# Sequence Changes in a Minibinder Against YigI

The target is the medium/long-chain acyl-CoA thioesterase YigI from Gammaproteobacteria.

Target sequence: MPKMNTQTILTKVSEFMNTQVPFQALLGLEITEFNPARGEIRFKWQEQLMGNVPQRMLHGGVTATALDTAGGLVAIAGMVDRLESPTEAYLMERLSRCGTIDLRVDYLRPGRGTEFIASATIIRSGNKVAVARMELHNEEGTHIAFGTGTYLVG

Starting binder sequence: DLEGVSEEGREIARDQVEQRKEMYEEEGLDPDDPSISVSVVLLDDDLDVLRRVPFNSFDAALEYLNQ

Predicted structure:
Amino acid sequence: MPKMNTQTILTKVSEFMNTQVPFQALLGLEITEFNPARGEIRFKWQEQLMGNVPQRMLHGGVTATALDTAGGLVAIAGMVDRLESPTEAYLMERLSRCGTIDLRVDYLRPGRGTEFIASATIIRSGNKVAVARMELHNEEGTHIAFGTGTYLVG
Amino acid sequence: DLEGVSEEGREIARDQVEQRKEMYEEEGLDPDDPSISVSVVLLDDDLDVLRRVPFNSFDAALEYLNQ
């Protein structure tokens, strides 16, 4: 029976998330990089994402969601990369048990811009727990926020 | 108190604190700012959450984790 490799698996997961996750669609999140070295999502400013009406800035929860999503991507990619030719059933079992254990967000600068880029790199990729570092920037390279996340991956 | 915390759990917590402190330094923020609050997640041998412990600084958290 054919076995799936890391790139094939991550492509399938990405297609699922981009098409089947309503919250991702609500925020307009697009996965733009998804591999063990890096997770990246992008989204554009929308009026519904505003949190500070007088200042017209992203809602802090949107920032936190973007960081958490990017961290989760790289954590999942690291987990998938540790698997040896998994069956689809086993993969779905492992994915069903993934989740955020802890998320810390440091809000550095106002969340203003026309496009936002959340990126993550892995700090520790264990069999059960991963640690990621995440950053949110706007289209001009303004560093809006920093995040650290601890993820259950198994 | 590190009772019940695994060595890997301690390393995970240390990685989180160190990465956050490094980001403050990279951004030119004061890592000793009195408004800083640090909370570490302590994991047991099964990597389940035991408790969360607050600190008033990065250095206090790191000193605790390095004992």

All structures and effects on binding described here are computed, not measured.

1. With Glu22→His + Glu26→Lys, the binder's hold on the target is predicted to loosen, and the starting design remains the incumbent, the best so far. Both glutamates lie in the binder's first helix, where Glu26 forms a salt bridge with target Arg133 and Glu22 grazes it. The variant yields no reliable complex, plausibly because lysine turns that attraction into repulsion.

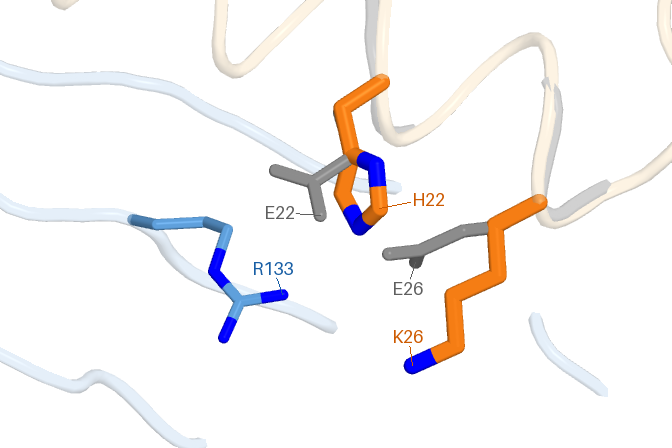
Glu22→His + Glu26→Lys beside target Arg133, with old side chains in gray, new ones in orange and target residues in blue, as in every close-up. Each close-up shows one of several predicted models, with close polar atoms joined by dashes; the description keeps to bonds found in a majority of the models.

2. Should Glu11→Asp + Asp15→Leu + Arg52→Lys be adopted, the target is expected to be held about as tightly, so the incumbent stays. In the first helix, positions 11 and 15 lose their salt bridges to target Arg124, although Leu15 rests against it and target Ile123. In the second strand, Lys52 abandons the arginine's bonds to target Ile101 and Asp102. Compensation may come from binder Glu8, which now pairs with Arg124, and binder Gln16, which hydrogen-bonds to Asp102.

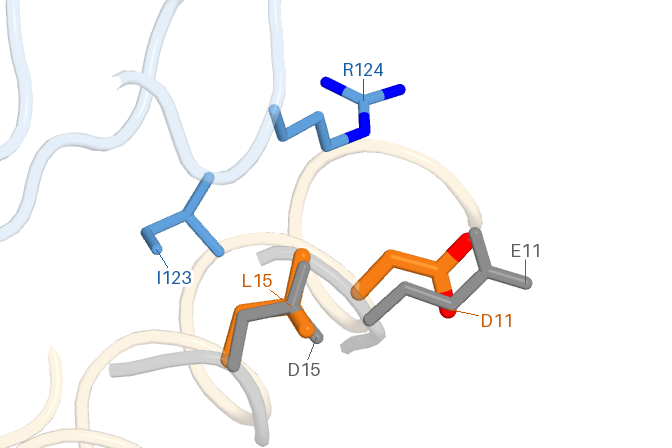
Glu11→Asp + Asp15→Leu near target Ile123 and Arg124.

3. Variant Gln19→Leu + Met23→Ser + Leu29→Asn has a lower predicted affinity than the incumbent and is discarded. In the first helix, Gln19 meets target Ile123 and hydrogen-bonds to Arg133, while Met23 covers target Glu135, His143 and Phe146. Loop residue Leu29 brushes target Leu108. No dependable pose emerges, perhaps because leucine cannot make the hydrogen bond and serine covers little surface.

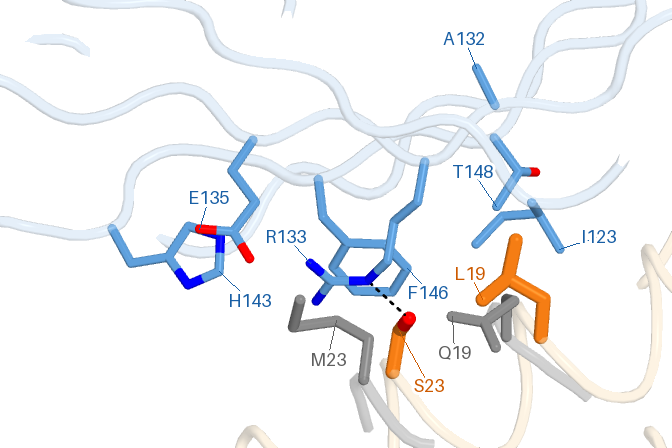
Gln19→Leu + Met23→Ser among target Ile123, Arg133, Glu135, His143 and Phe146.

4. With Leu47→Phe, the modelled hold is essentially unchanged, and leucine is retained. Either side chain at this loop position lies against target Lys128 and Val129, so the ring apparently adds little. Elsewhere, binder Met23 reaches target Asp106 and Leu108, while binder Tyr24 stops leaning on Asp106.

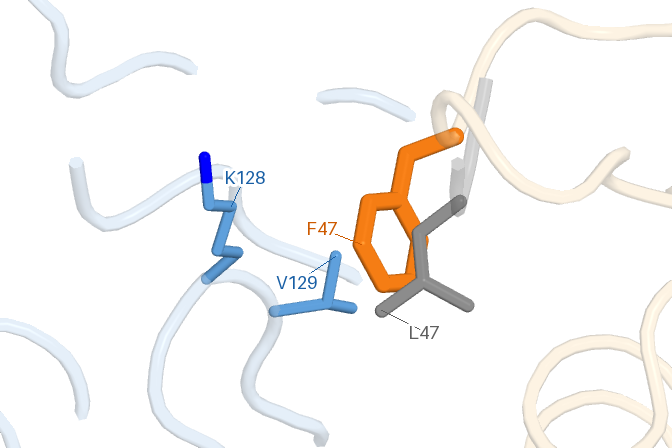
Leu47→Phe against target Lys128 and Val129.

5. Should Glu11→Lys + Asp48→Glu be adopted, the target is predicted to be held more weakly, so neither is kept. Glu11 pairs with target Arg124, and loop residue Asp48 with target Lys128. The variant cannot be placed with confidence. Since position 48 keeps its charge, the lysine facing Arg124 is the likelier cause.

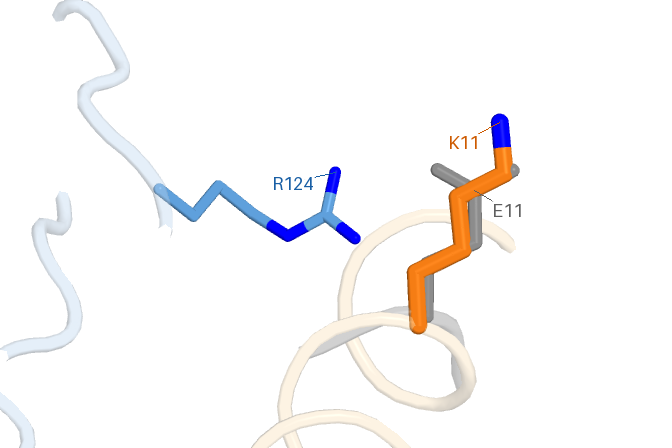
Glu11→Lys opposite target Arg124.

6. Variant Leu29→Met + Arg52→Glu falls below the incumbent in computed affinity and is set aside. Leu29 has only marginal contact with target Leu108, whereas Arg52 hydrogen-bonds to the backbone of target Ile101 and forms a salt bridge with Asp102. Glutamate can do neither and would probably repel Asp102, which may explain why no convincing complex appears.

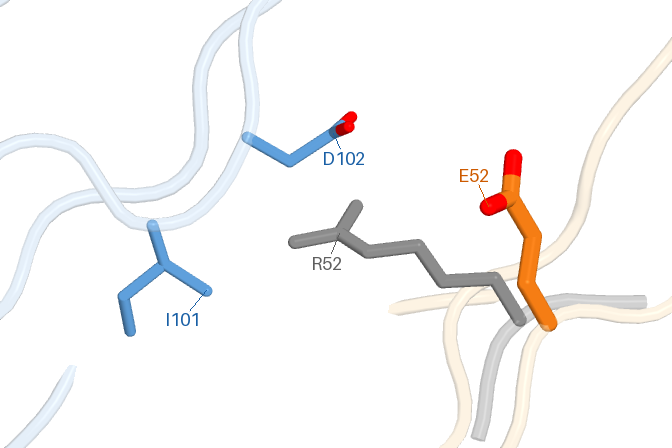
Arg52→Glu beside target Ile101 and Asp102.

7. With Glu11→Ile + Met23→Pro + Glu26→Gln, the hold is expected to slacken, and the incumbent stands. The mutations remove the charges facing target Arg124 and Arg133, along with the methionine over target Phe146. Proline also tends to disrupt helices. The pose is uncertain, and any of these changes could be responsible.

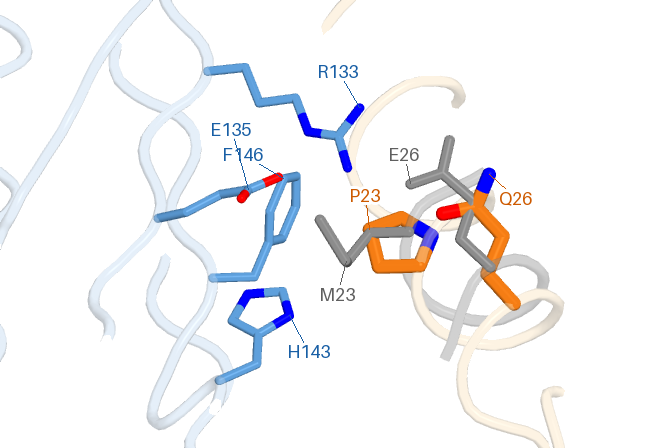
Met23→Pro + Glu26→Gln near target Arg133, Glu135, His143 and Phe146.

8. Should Leu43→Val + Asp46→Tyr be adopted, weaker binding is predicted, so both are dropped. Leu43, in the first strand, rests on target Val129, and loop residue Asp46 makes a backbone hydrogen bond with target Lys128. No trustworthy pose results. Valine may be too short, or tyrosine may disturb the loop.

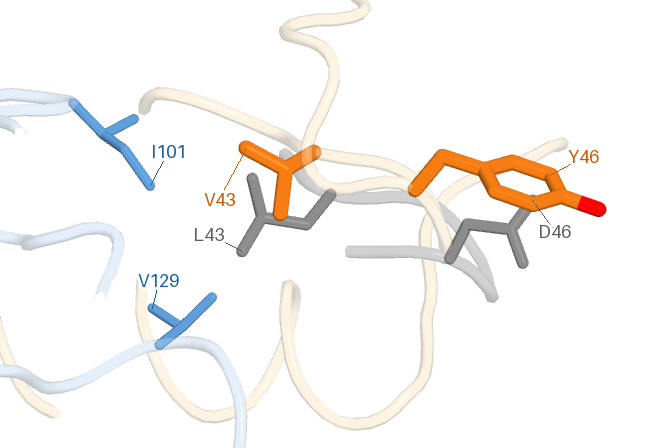
Leu43→Val + Asp46→Tyr with target Ile101 and Val129.

9. Variant Ile12→Trp shows lower predicted affinity than the incumbent and is rejected. From the first helix, Ile12 nestles among target Arg124, Val129 and Val131. Tryptophan leaves the binder without a credible placement, suggesting that this largely hydrophobic site cannot accommodate so large a ring.

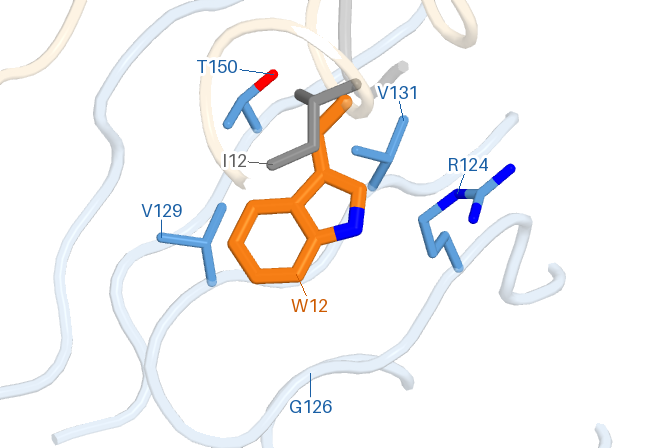
Ile12→Trp among target Arg124, Val129 and Val131.

10. With Leu43→Met + Asp48→Gln + Arg52→Lys, the computed hold stays much the same, as does the incumbent. Met43 only skims target Val129, and Gln48 gives up the salt bridge to target Lys128. Lys52 loses the bond to the backbone of target Ile101 but here still pairs with Asp102. The lost interactions appear dispensable in this combination.

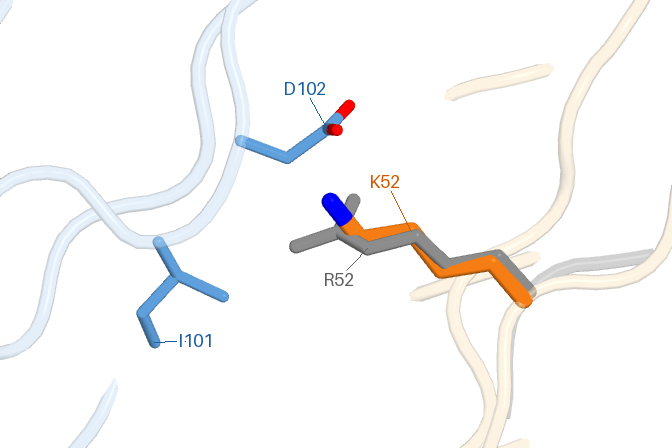
Arg52→Lys beside target Ile101 and Asp102.

11. Should Arg20→Gln be adopted, the target is predicted to be held far more tightly, and this variant becomes the incumbent. Arg20, in the first helix, touches target Phe146 and forms a salt bridge with Asp106, but it also presses against the like charge of target Arg104. Neutral glutamine still contacts Arg104, and it meets and hydrogen-bonds to target Thr148. Relief of repulsion, together with the new bond, probably outweighs the lost salt bridge.

Neighboring binder residues adjust. Gln16 bonds to target Asp102, and Asp15 leaves target Ile123. Gln19 exchanges its hydrogen bond to target Arg133 for close contact with Arg133 and Thr148.

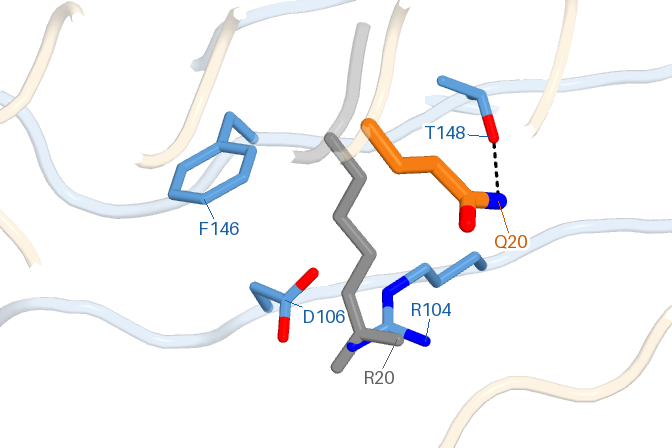
Arg20→Gln among target Arg104, Asp106, Phe146 and Thr148.

12. Variant Leu43→Ala has a lower modelled affinity than the new incumbent and is not retained. Leucine reaches target Val129, whereas alanine makes no lasting contact with the target. This strand position seems to need a longer nonpolar side chain, consistent with the earlier results for valine and methionine.

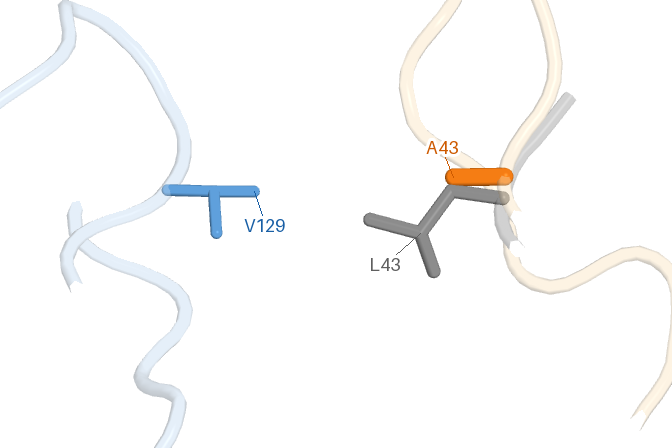
Leu43→Ala opposite target Val129.

13. With Ile12→Leu + Phe58→Tyr, the hold is predicted to loosen greatly, and the incumbent remains. Ile12 sits against target Arg124 and Val129, and Phe58, in the second helix, against target Arg104. The variant has no dependable pose. Both changes are conservative, and the contacts do not explain so large a loss.

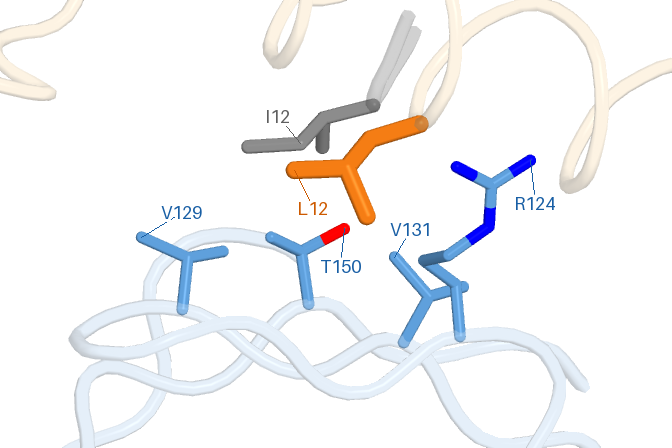
Ile12→Leu among target Arg124, Val129, Val131 and Thr150.

14. Should Glu27→Tyr + Leu47→Ala be adopted, a tighter hold is expected, and both are carried forward. At the end of the first helix, Glu27 contacts target Leu108 and His143 and hydrogen-bonds to the latter. Tyrosine keeps those neighbors, extends to target Phe146 and bonds instead to target Glu135. Ala47 trades the leucine's firm contact for light touches on target Ile101, Lys128, Val129 and Leu152.

Binder Leu29 and Leu43 also settle onto target Leu108 and Ile101, respectively. The backbone bond to Lys128 passes from binder Asp46 to Asp45, and binder Glu26 no longer crowds the like-charged Glu135. An aromatic ring with a hydroxyl suits the mixed surface facing position 27, although neither mutation is tested alone.

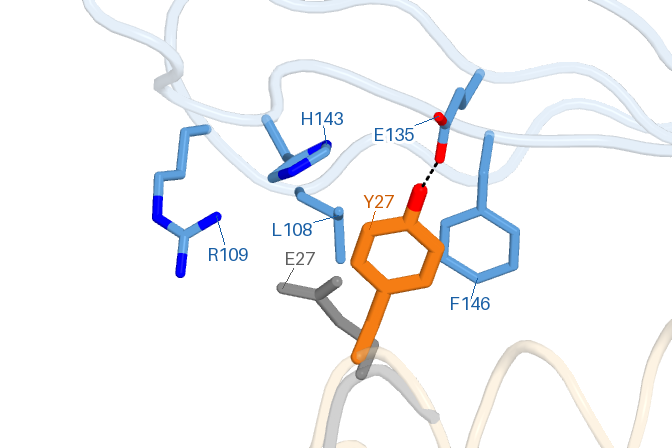
Glu27→Tyr among target Leu108, Glu135, His143 and Phe146.

15. Variant Glu11→Ala + Glu26→Val + Val38→Gln has a far lower predicted affinity than the incumbent and is discarded. It removes the salt bridges to target Arg124 and Arg133 and alters a first-strand residue that just reaches target Arg104. No reliable complex is found. Losing both acids is a plausible cause, as in variant 7, but Gln38 may contribute.

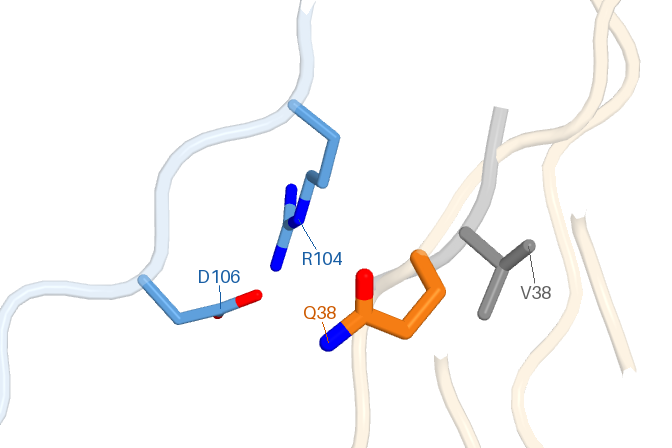
Val38→Gln near target Arg104 and Asp106.

16. With Gln16→Asn + Leu43→Met + Asp45→Glu, the modelled hold tightens, and the variant replaces the incumbent. Gln16 hydrogen-bonds to target Asp102, whereas the shorter asparagine bonds to target Thr148 and Thr150 and lies against Val131. Met43 keeps target Val129 but loses Ile101, and loop residue Glu45 only grazes target Lys128, without the former backbone bond. As position 16 alone gains contacts, the fit of its amide to the threonine hydroxyls is the likeliest, though unproven, explanation.

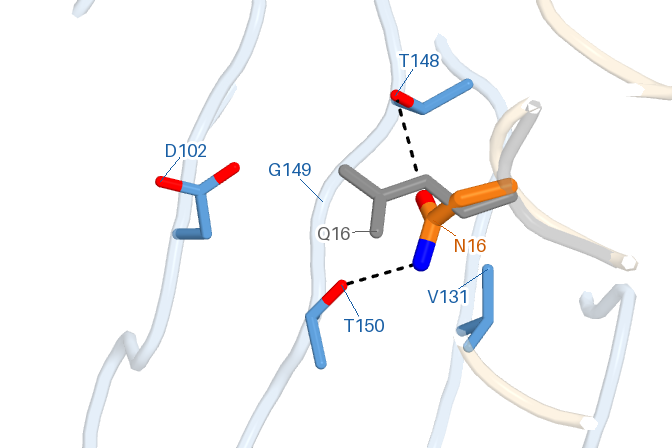
Gln16→Asn among target Asp102, Val131, Thr148 and Thr150.

17. Should Tyr24→His + Phe58→Asp be adopted, the target is predicted to be held far more weakly, so neither is kept. Tyr24, in the first helix, hydrogen-bonds to target Arg104 and Asp106 and lies against Asp106 and Phe146. Histidine retains only the Asp106 bond and the Phe146 contact. Asp58 loses the phenylalanine's contact with Arg104 and makes no salt bridge, despite its charge.

Binder Met23 gains target Glu135, but binder Tyr27 loses its bond there, and binder Asn16 parts from target Val131 and Thr148. Removing the aromatic support around Arg104 may unsettle the wider interface.

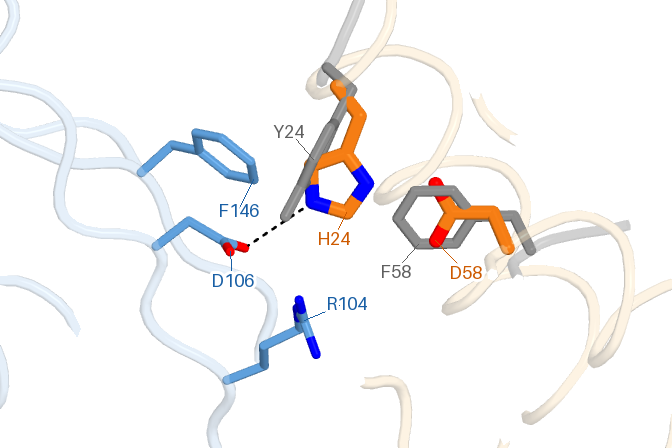
Tyr24→His + Phe58→Asp around target Arg104, Asp106 and Phe146.

18. Variant Asn16→His + Leu29→Phe + Arg52→Ile is far below the incumbent in computed affinity and is rejected. Its pose is unresolved. Histidine may be too bulky for the site at target Thr148 and Thr150, phenylalanine may crowd target Leu108 and Phe146, and isoleucine cannot reproduce the bonds to target Ile101 and Asp102.

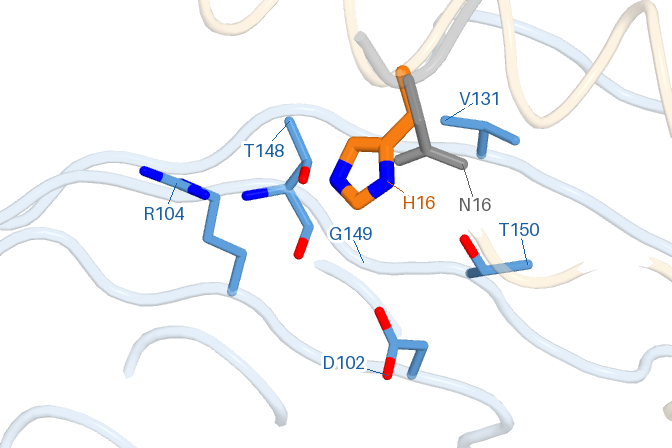
Asn16→His, laid onto the earlier design's pose, among target Asp102, Val131, Thr148 and Thr150.

The best design overall is variant 16, which carries Gln16→Asn + Arg20→Gln + Glu27→Tyr + Leu43→Met + Asp45→Glu + Leu47→Ala. Its interface is modelled with confidence, and its predicted binding is far stronger than that of the starting design.

Final binder sequence: DLEGVSEEGREIARDNVEQQKEMYEEYGLDPDDPSISVSVVLMDEDADVLRRVPFNSFDAALEYLNQ

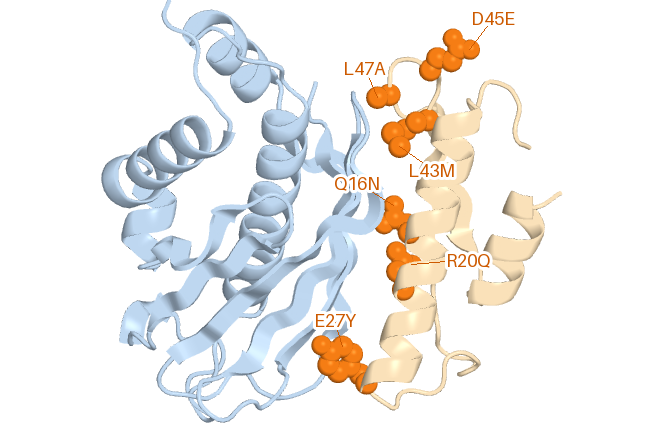
The whole final complex, with the target in pale blue, the binder in pale orange and side chains that differ from the start as orange spheres.

The predictions favor a binder whose first helix lays neutral polar side chains across the target's strands. Glutamine at binder position 20, beside target Arg104 and Thr148, has the clearest support, and asparagine at 16 appears to suit target Thr148 and Thr150. Binder Met23, Tyr24, Tyr27 and Leu29 cover the area around target Phe146, while binder Tyr24 and Phe58 both engage target Arg104. Target Val129 is well served by isoleucine at 12 and leucine or methionine at 43, whereas position 47 tolerates varied sizes. Acids at 11, 15 and 26 complement target Arg124 and Arg133, and a basic residue at 52 suits target Asp102.

The predictions disfavor arginine at 20, tryptophan at 12 and alanine at 43. Combined mutations argue more tentatively against placing like charges opposite target Arg124, Arg133 or Asp102, removing the acids at 11 and 26 together, introducing proline into the first helix, and replacing the binder's aromatic residues around target Arg104.